The target is Immunity protein 10 from Planctomycetia: MRISFRATQSFSESDDEVVSAGVATGDDWDDAGGGYLIFARNADPSLPLEEWEQDGLHFEYKDQLYGDYGLVAACRLGSDRLSVNLSRPIDELAGVEGFDVALSIDDESYENLREGLLRIFQGTRASLTIE

The starting design is a 65-residue minibinder: SLKSKWVQKKMLAYKILKTIKKIFFKFDKEGSLNDDEIQFLKEAIETGLFEDNIIEEIEEVLKKV

Structure prediction before any mutation:
């Protein structure tokens, strides 16, 4: 089973500690039950990783508690689509194998998302394919 | 990015969540927390950055210490 939604918003942001990028549905980012995907990692990839941080790639789908490391096997970014294949089940989402996100975002937002994902996935075990 | 406040909240929450997960890992492995770790969990609840299910997990750990 795969979860699908349309994202009309994306972001790619960083500070001295964290790099994060993501996509979200709707115009109201405060909707906690809305569809969103967030990827994050330490901004400095040379920092040692703790055991629970695995390869350093954090992934969250709409619920902070079920966000975790080691969830992403593969991500594909096309011009109008972002897809994610999970490496293991999310406990509360039994049977979900991944996500298919239709992208309705402008070119600048797309380029920022692409650059953010390239940075976040570098050196992780998860694959990123730009189509 | 027009949604920078929400994004800033998520990034701040992620930074704090990393420490919460470290504390949870230690508690699961050792069965105890020091005073600084306990205080950190109490302060994390007060930030307003976390959803109810994480708050419940923190409170369950705090009951056991």
């Amino acid at each position: 089973m795969r979860i699908s939604f349309r994202a009309t918003q994306s972001f790619s942001e960083s500070d001295d500690e964290v790099v994060s990028a993501g996509v979200a549905t709707g115009d109201d980012w405060d909707d906690a039950g809305g569809g969103y995907l967030i990827f994050a990692r330490n901004a400095d990839p040379s920092l040692p990783l703790e055991e629970w941080e695995q390869d350093g790639l954090h992934f969250e789908y709409k619920d902070q508690l079920y966000g975790d490391y080691g969830l992403v096997a593969a991500c594909r970014l096309g011009s109008d689509r972002l897809s994610v294949n999970l490496s293991r089940p999310i406990d509360e989402l039994a049977g979900v194998e991944g996500f298919d996100v239709a992208l309705s975002i402008d070119d600048e937002s797309y380029e920022n998302l692409r650059e953010g994902l390239l940075r976040i996935f570098q050196g992780t075990r998860a694959s990123l394919t730009i189509e | 990015s027009l949604k920078s406040k929400w994004v800033q909240k998520k990034m701040l929450a992620y930074k704090i969540l990393k420490t919460i997960k470290k504390i949870f890992f230690k508690f699961d492995k050792e069965g105890s927390l020091n005073d600084d770790e306990i205080q950190f969990l109490k302060e994390a609840i007060e930030t307003g950055l976390f959803e109810d299910n994480i708050i419940e997990e923190i409170e369950e750990v705090l009951k056991k210490v």

All structures and binding changes here are computational predictions, not measurements.

Step 1. How does Y14T/F25R, in the binder's first helix, compare with the starting design, the initial reference?

Result: It ranks lower. Binder Y14 rests against target V18, A40 and H58 and hydrogen-bonds to target Y69, whereas threonine only grazes A40. Binder R25 keeps contact with target W52 but loses target E51. Losing either aromatic ring could account for the drop.

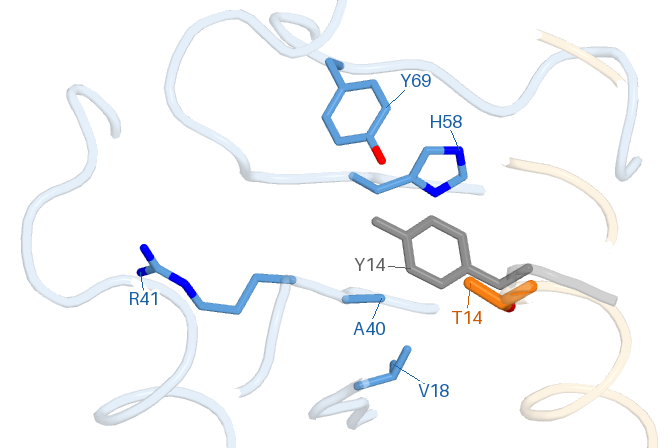
Y14T near target V18, A40, H58 and Y69, with the old side chain gray, the new one orange and target residues blue. Only one of the repeated predictions is pictured each time, with dashes for its possible hydrogen bonds; the description keeps to bonds found in a majority of the models.

Step 2. What happens with A13H/Y14D, at neighboring positions in that helix?

Result: The design comes out far behind. It has no reliable predicted placement, so contacts cannot explain why. Aspartate plausibly suits neither the nonpolar patch at target V18 and A40 nor the acidic surface around it.

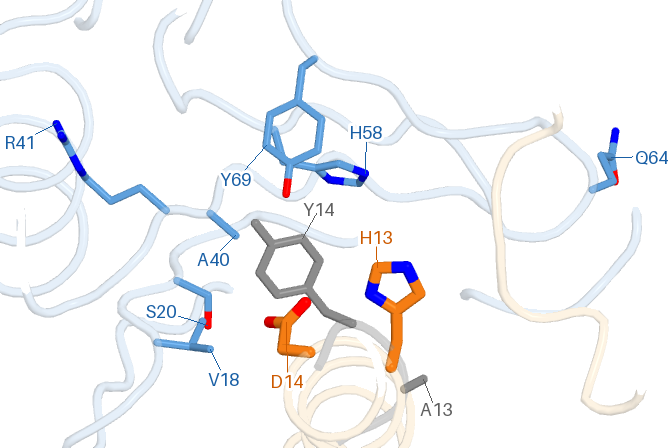
A13H/Y14D beside target V18, A40, H58 and Q64.

Step 3. How does Y14R/K18A fare?

Result: It ranks far lower, again without a dependable model of the complex. The swaps remove the ring at binder position 14 and the lysine that hydrogen-bonds to target N42. Either loss may matter.

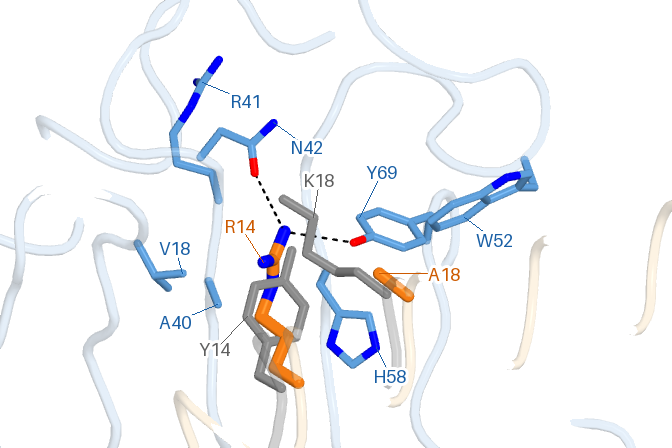
Y14R/K18A with target V18, A40, N42 and H58.

Step 4. Where does K5E/Y14F place the design?

Result: It ranks higher and becomes the reference. Binder F14 still covers target V18, A40 and H58 without tyrosine's hydrogen bond to Y69, suggesting that the ring matters more than the hydroxyl. Binder position 5 makes no lasting contact either way, but the gain cannot be assigned to one swap.

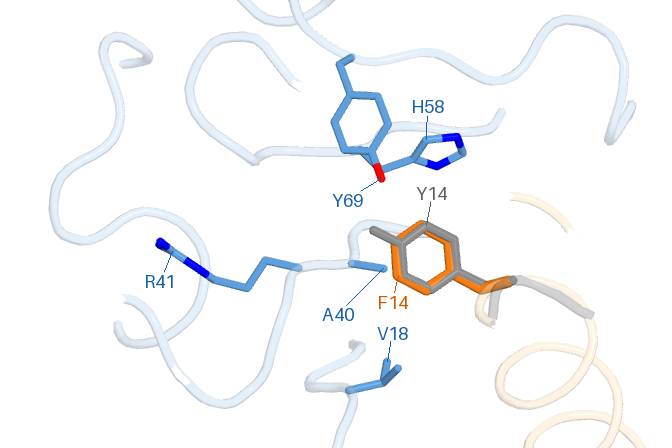
Y14F against target V18, A40, H58 and Y69.

Step 5. What is the effect of K10F/K21R/F25W/F50R, spanning the first helix and a loop?

Result: The variant falls far behind in the prediction. Binder R21 and W25 preserve the earlier contacts, and R50 leans on target Q64, although neighboring loop residues lose their hydrogen bonds to it. Binder F10 touches target I38 but cannot replace lysine's hydrogen bond to Y36 or salt bridge with E60. These polar losses are a likely cause.

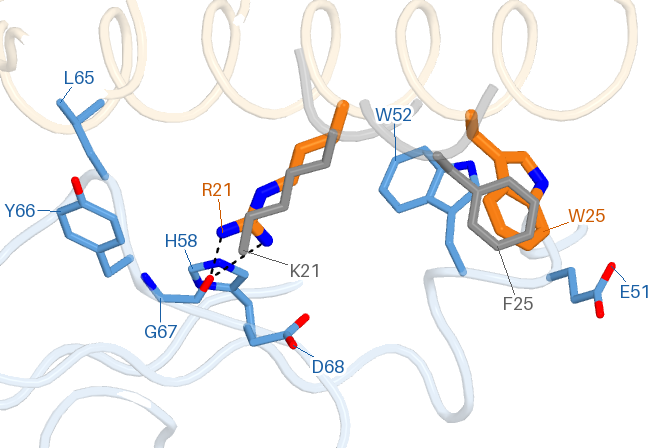
K21R/F25W near target E51, W52, H58 and D68.

Step 6. How does F14W/E51A compare with the reference?

Result: It comes out behind. The larger ring of binder W14 retains phenylalanine's partners and adds target R41. In the binder's loop, A51 keeps a backbone hydrogen bond to target Q64 but gives up glutamate's bonds to target Y36 and the Q64 backbone. Either the added bulk or the lost bonds could be responsible.

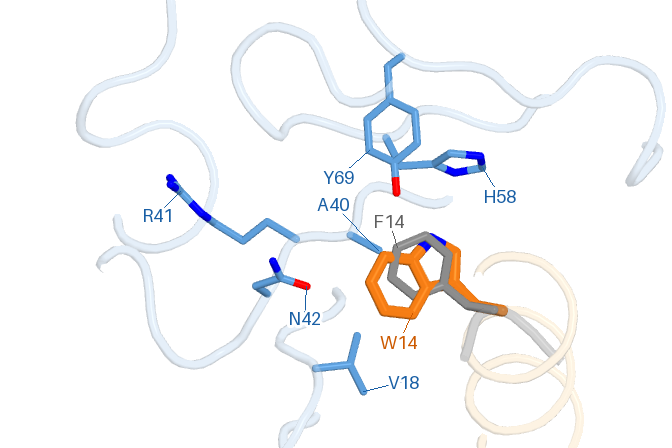
F14W beside target V18, A40, R41 and H58.

Step 7. What about F14W/K22Y?

Result: This pair ranks lower too. Binder W14 gains a hydrogen bond to target H58, while Y22 only brushes target W52, against which lysine lies. Two setbacks with tryptophan suggest that it fits less well than phenylalanine, though neither isolates it.

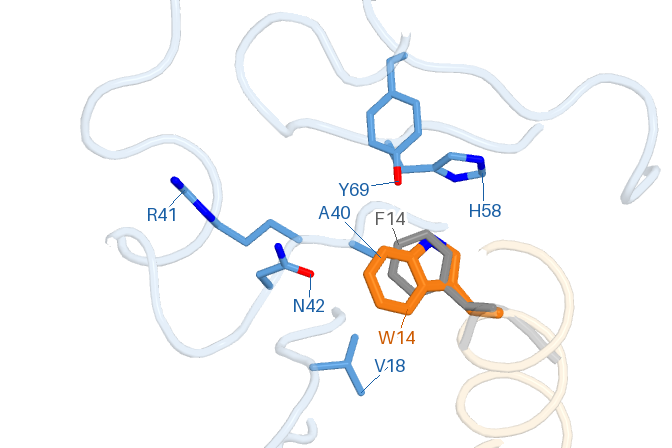
F14W among target A40, R41, H58 and Y69.

Step 8. What does T19E/F50M do?

Result: It comes out ahead, and both swaps carry forward in the reference. Binder position 19, in the first helix, has no persistent target partner, and loop position 50 only skims target Q64 before and after. Binder L17 and I54 now pack against Q64, so the benefit may be indirect.

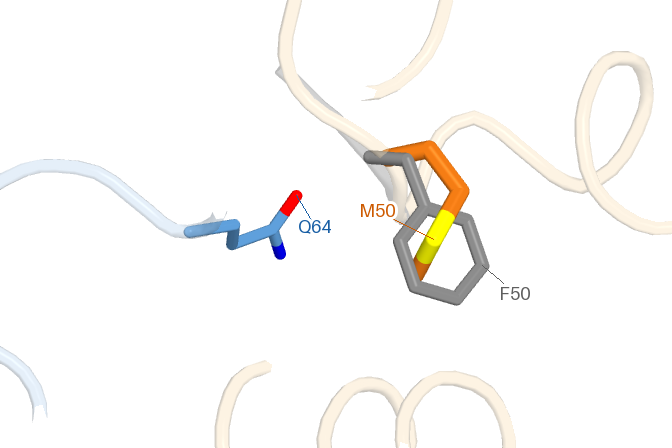
F50M next to target Q64.

Step 9. Where does W6F/E51S rank?

Result: It ranks lower. Binder W6, early in the first helix, nestles among target F11, W29, Y36 and I38, while the smaller phenylalanine reaches only W29 and D30. Binder S51 trades glutamate's side-chain contacts for a hydrogen bond to target D63. Reduced nonpolar packing may contribute to the decline.

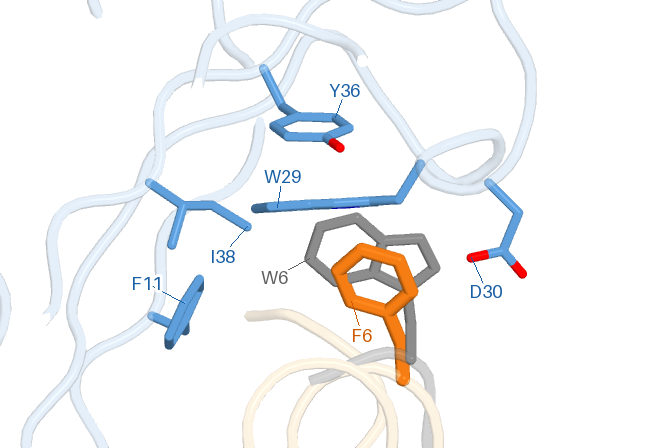
W6F with target F11, W29, D30, Y36 and I38.

Step 10. How does F24A/E51S/I55V/E59K fare?

Result: The design ranks higher and takes over as the reference. Serine at binder position 51 removes a negative charge near target E60 and D63 and hydrogen-bonds to D63, plausibly easing repulsion. The other three positions, in the first and third helices, make no regular target contact but may share the credit. The gain comes even though binder K10 loses its salt bridge with target E60.

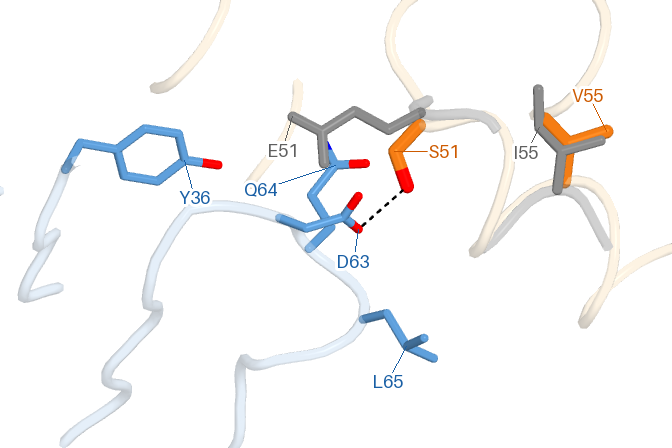
E51S/I55V with target Y36, D63, Q64 and L65.

Step 11. What follows from K21Y/K22N/F25M/N53W?

Result: The prediction puts it behind. Binder Y21 lacks lysine's salt bridge with target D68, binder M25 loses target E51, and binder W53, in the third helix, drops asparagine's hydrogen bond to target D63. Fewer contacts with these acidic residues may explain the loss.

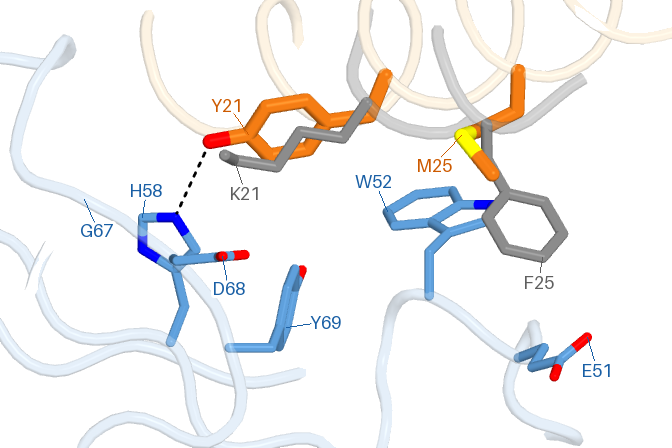
K21Y/F25M near target E51, W52, H58 and D68.

Step 12. How does W6F/M11R/F14Y/N53H compare?

Result: It ranks far lower. Binder R11 forms salt bridges with target E13 and D15 but abandons methionine's packing against E13, S14 and V18. Binder F6 loses target F11 and I38, and binder H53 loses target D63. The new charge pairs, and binder Y14's restored bond to target Y69, apparently do not compensate.

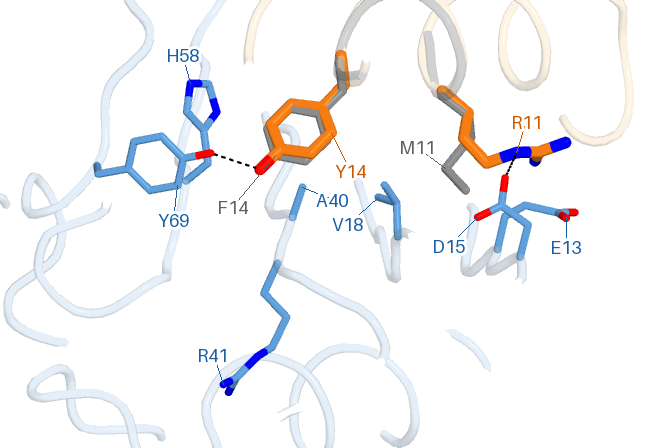
M11R/F14Y beside target E13, D15, V18 and Y69.

Step 13. What happens with W6F/K21Y?

Result: It comes out about level, and the reference stays. Binder F6 again loses target F11 and I38. Binder Y21 gives up the salt bridge with target D68 but keeps the packing against W52, H58 and Y69, and hydrogen-bonds to H58 and the G67 backbone. Extra contacts from binder K10 and F14 may offset the losses.

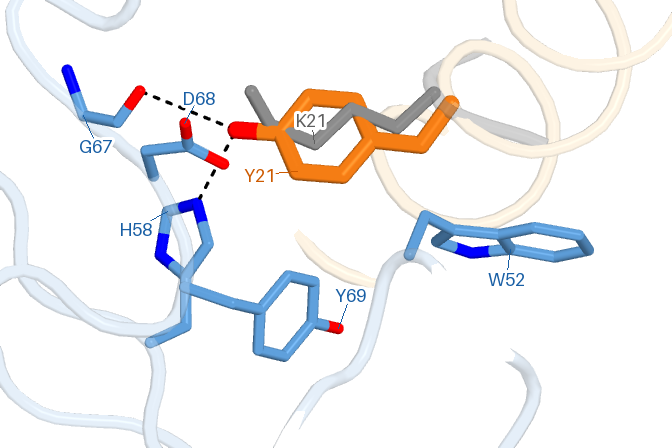
K21Y among target W52, H58, G67, D68 and Y69.

Step 14. Where does W6F/V7T/M11I/F14M, all in the first helix, land?

Result: It lands far behind. Binder T7 keeps valine's partners, but F6 touches only target W29, binder I11 loses target S14, and binder M14 holds only target H58. Thinner packing along the helix is a likely explanation.

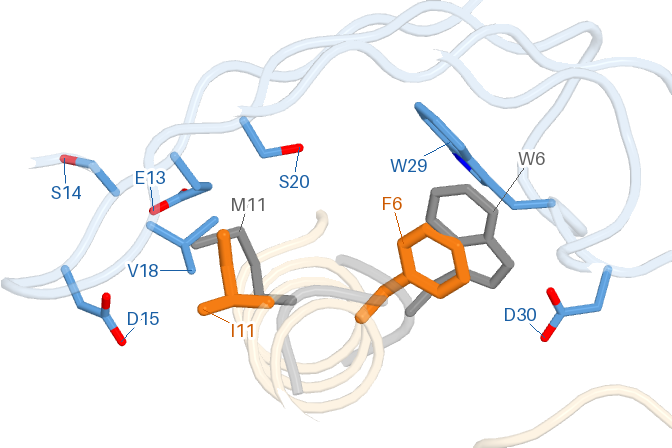
W6F/M11I with target E13, S14, V18 and W29.

Step 15. What is the effect of W6F/K10R/F25D/L49I?

Result: The variant ranks far lower. Binder F6 retains only target W29, and binder R10 pairs with target E60 but loses the bond to Y36. Binder D25 replaces a ring with a negative charge near target E51, probably a poor match. In the loop, binder I49 preserves the backbone bond to target Q64.

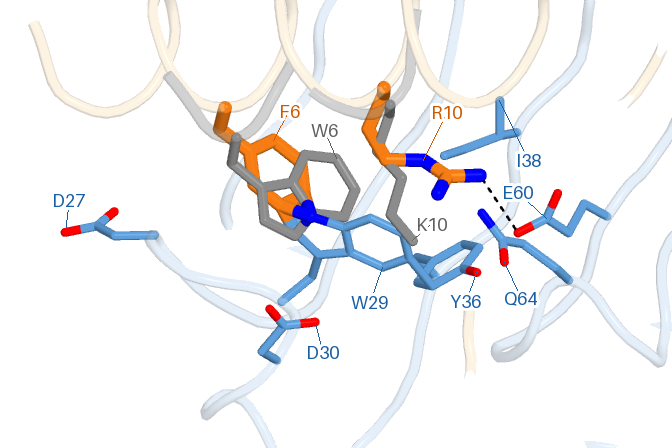
W6F/K10R near target W29, Y36, I38 and E60.

Step 16. How does V7A/A13T/K18I/K22R fare?

Result: It comes out far behind. Binder positions 7, 13 and 22 keep their partners, while I18 exchanges a hydrogen bond to target N42 for packing against W52 and Y69. Binder W6 and K10 also lose hold of target Y36. These losses may matter, but no single swap can be blamed.

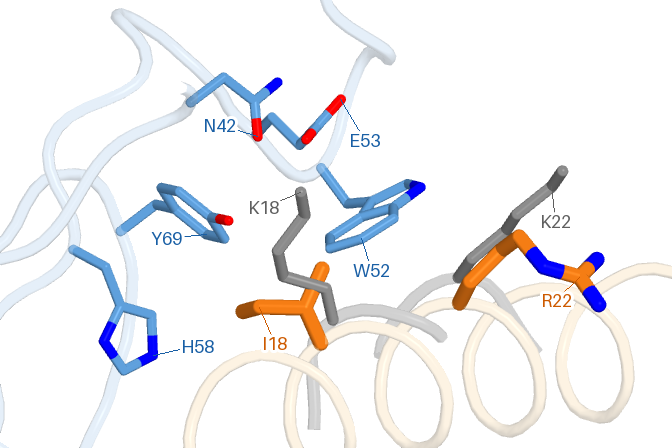
K18I/K22R beside target N42, W52 and Y69.

Step 17. What does M11R/F14M do?

Result: The prediction ranks it far lower. Binder R11 again trades packing for salt bridges with target E13 and D15. Binder M14 keeps target A40 but shifts from V18 and H58 toward S20 and I38. Neither swapped residue now covers target V18, suggesting that added charge pairs cannot replace that nonpolar contact.

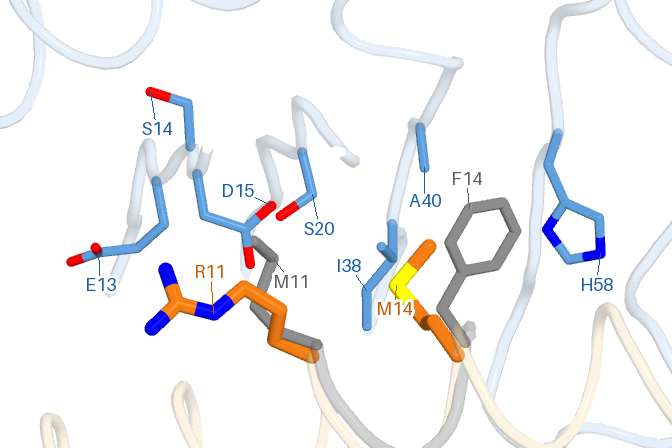
M11R/F14M with target E13, D15, S20, I38 and A40.

The best design is the reference from step 10, which carries K5E/Y14F/T19E/F24A/F50M/E51S/I55V/E59K and ranks far higher than the start in predicted binding: SLKSEWVQKKMLAFKILKEIKKIAFKFDKEGSLNDDEIQFLKEAIETGLMSDNIVEEIKEVLKKV

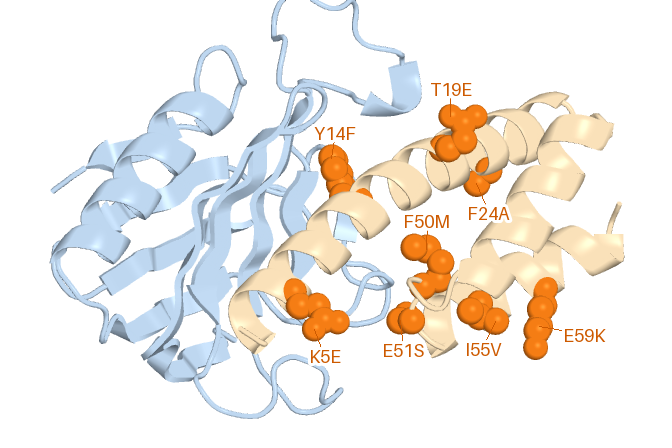
The final complex, with the target pale blue, the binder pale orange and side chains that differ from the start as orange spheres.

Against this target, the predictions favor a helix with a nonpolar face edged by lysines. Binder W6 supplies a large ring for target F11, W29, Y36 and I38. Binder V7 and M11 lay nonpolar side chains along target F11, E13, S14 and V18. Phenylalanine suits binder position 14, over target V18, A40 and H58, and position 25, against target E51 and W52.

Around this face, binder K10 and K18 donate hydrogen bonds to target Y36 and N42. Binder K15, which is never varied, pairs with target D15 and E17, and binder K21 pairs with target D68, although tyrosine is tolerated there alongside W6F. Near target D63, Q64 and L65, the favored design uses small, neutral hydrogen-bonding residues, binder S51 and N53, backed by nonpolar I54.

The predictions disfavor designs that put small, charged, flexible or bulkier residues at binder position 14, trade M11's packing for salt bridges, put charge at position 25, or remove the hydrogen bonds of K10, K18 or N53. Because every step combines swaps, these preferences remain inferences.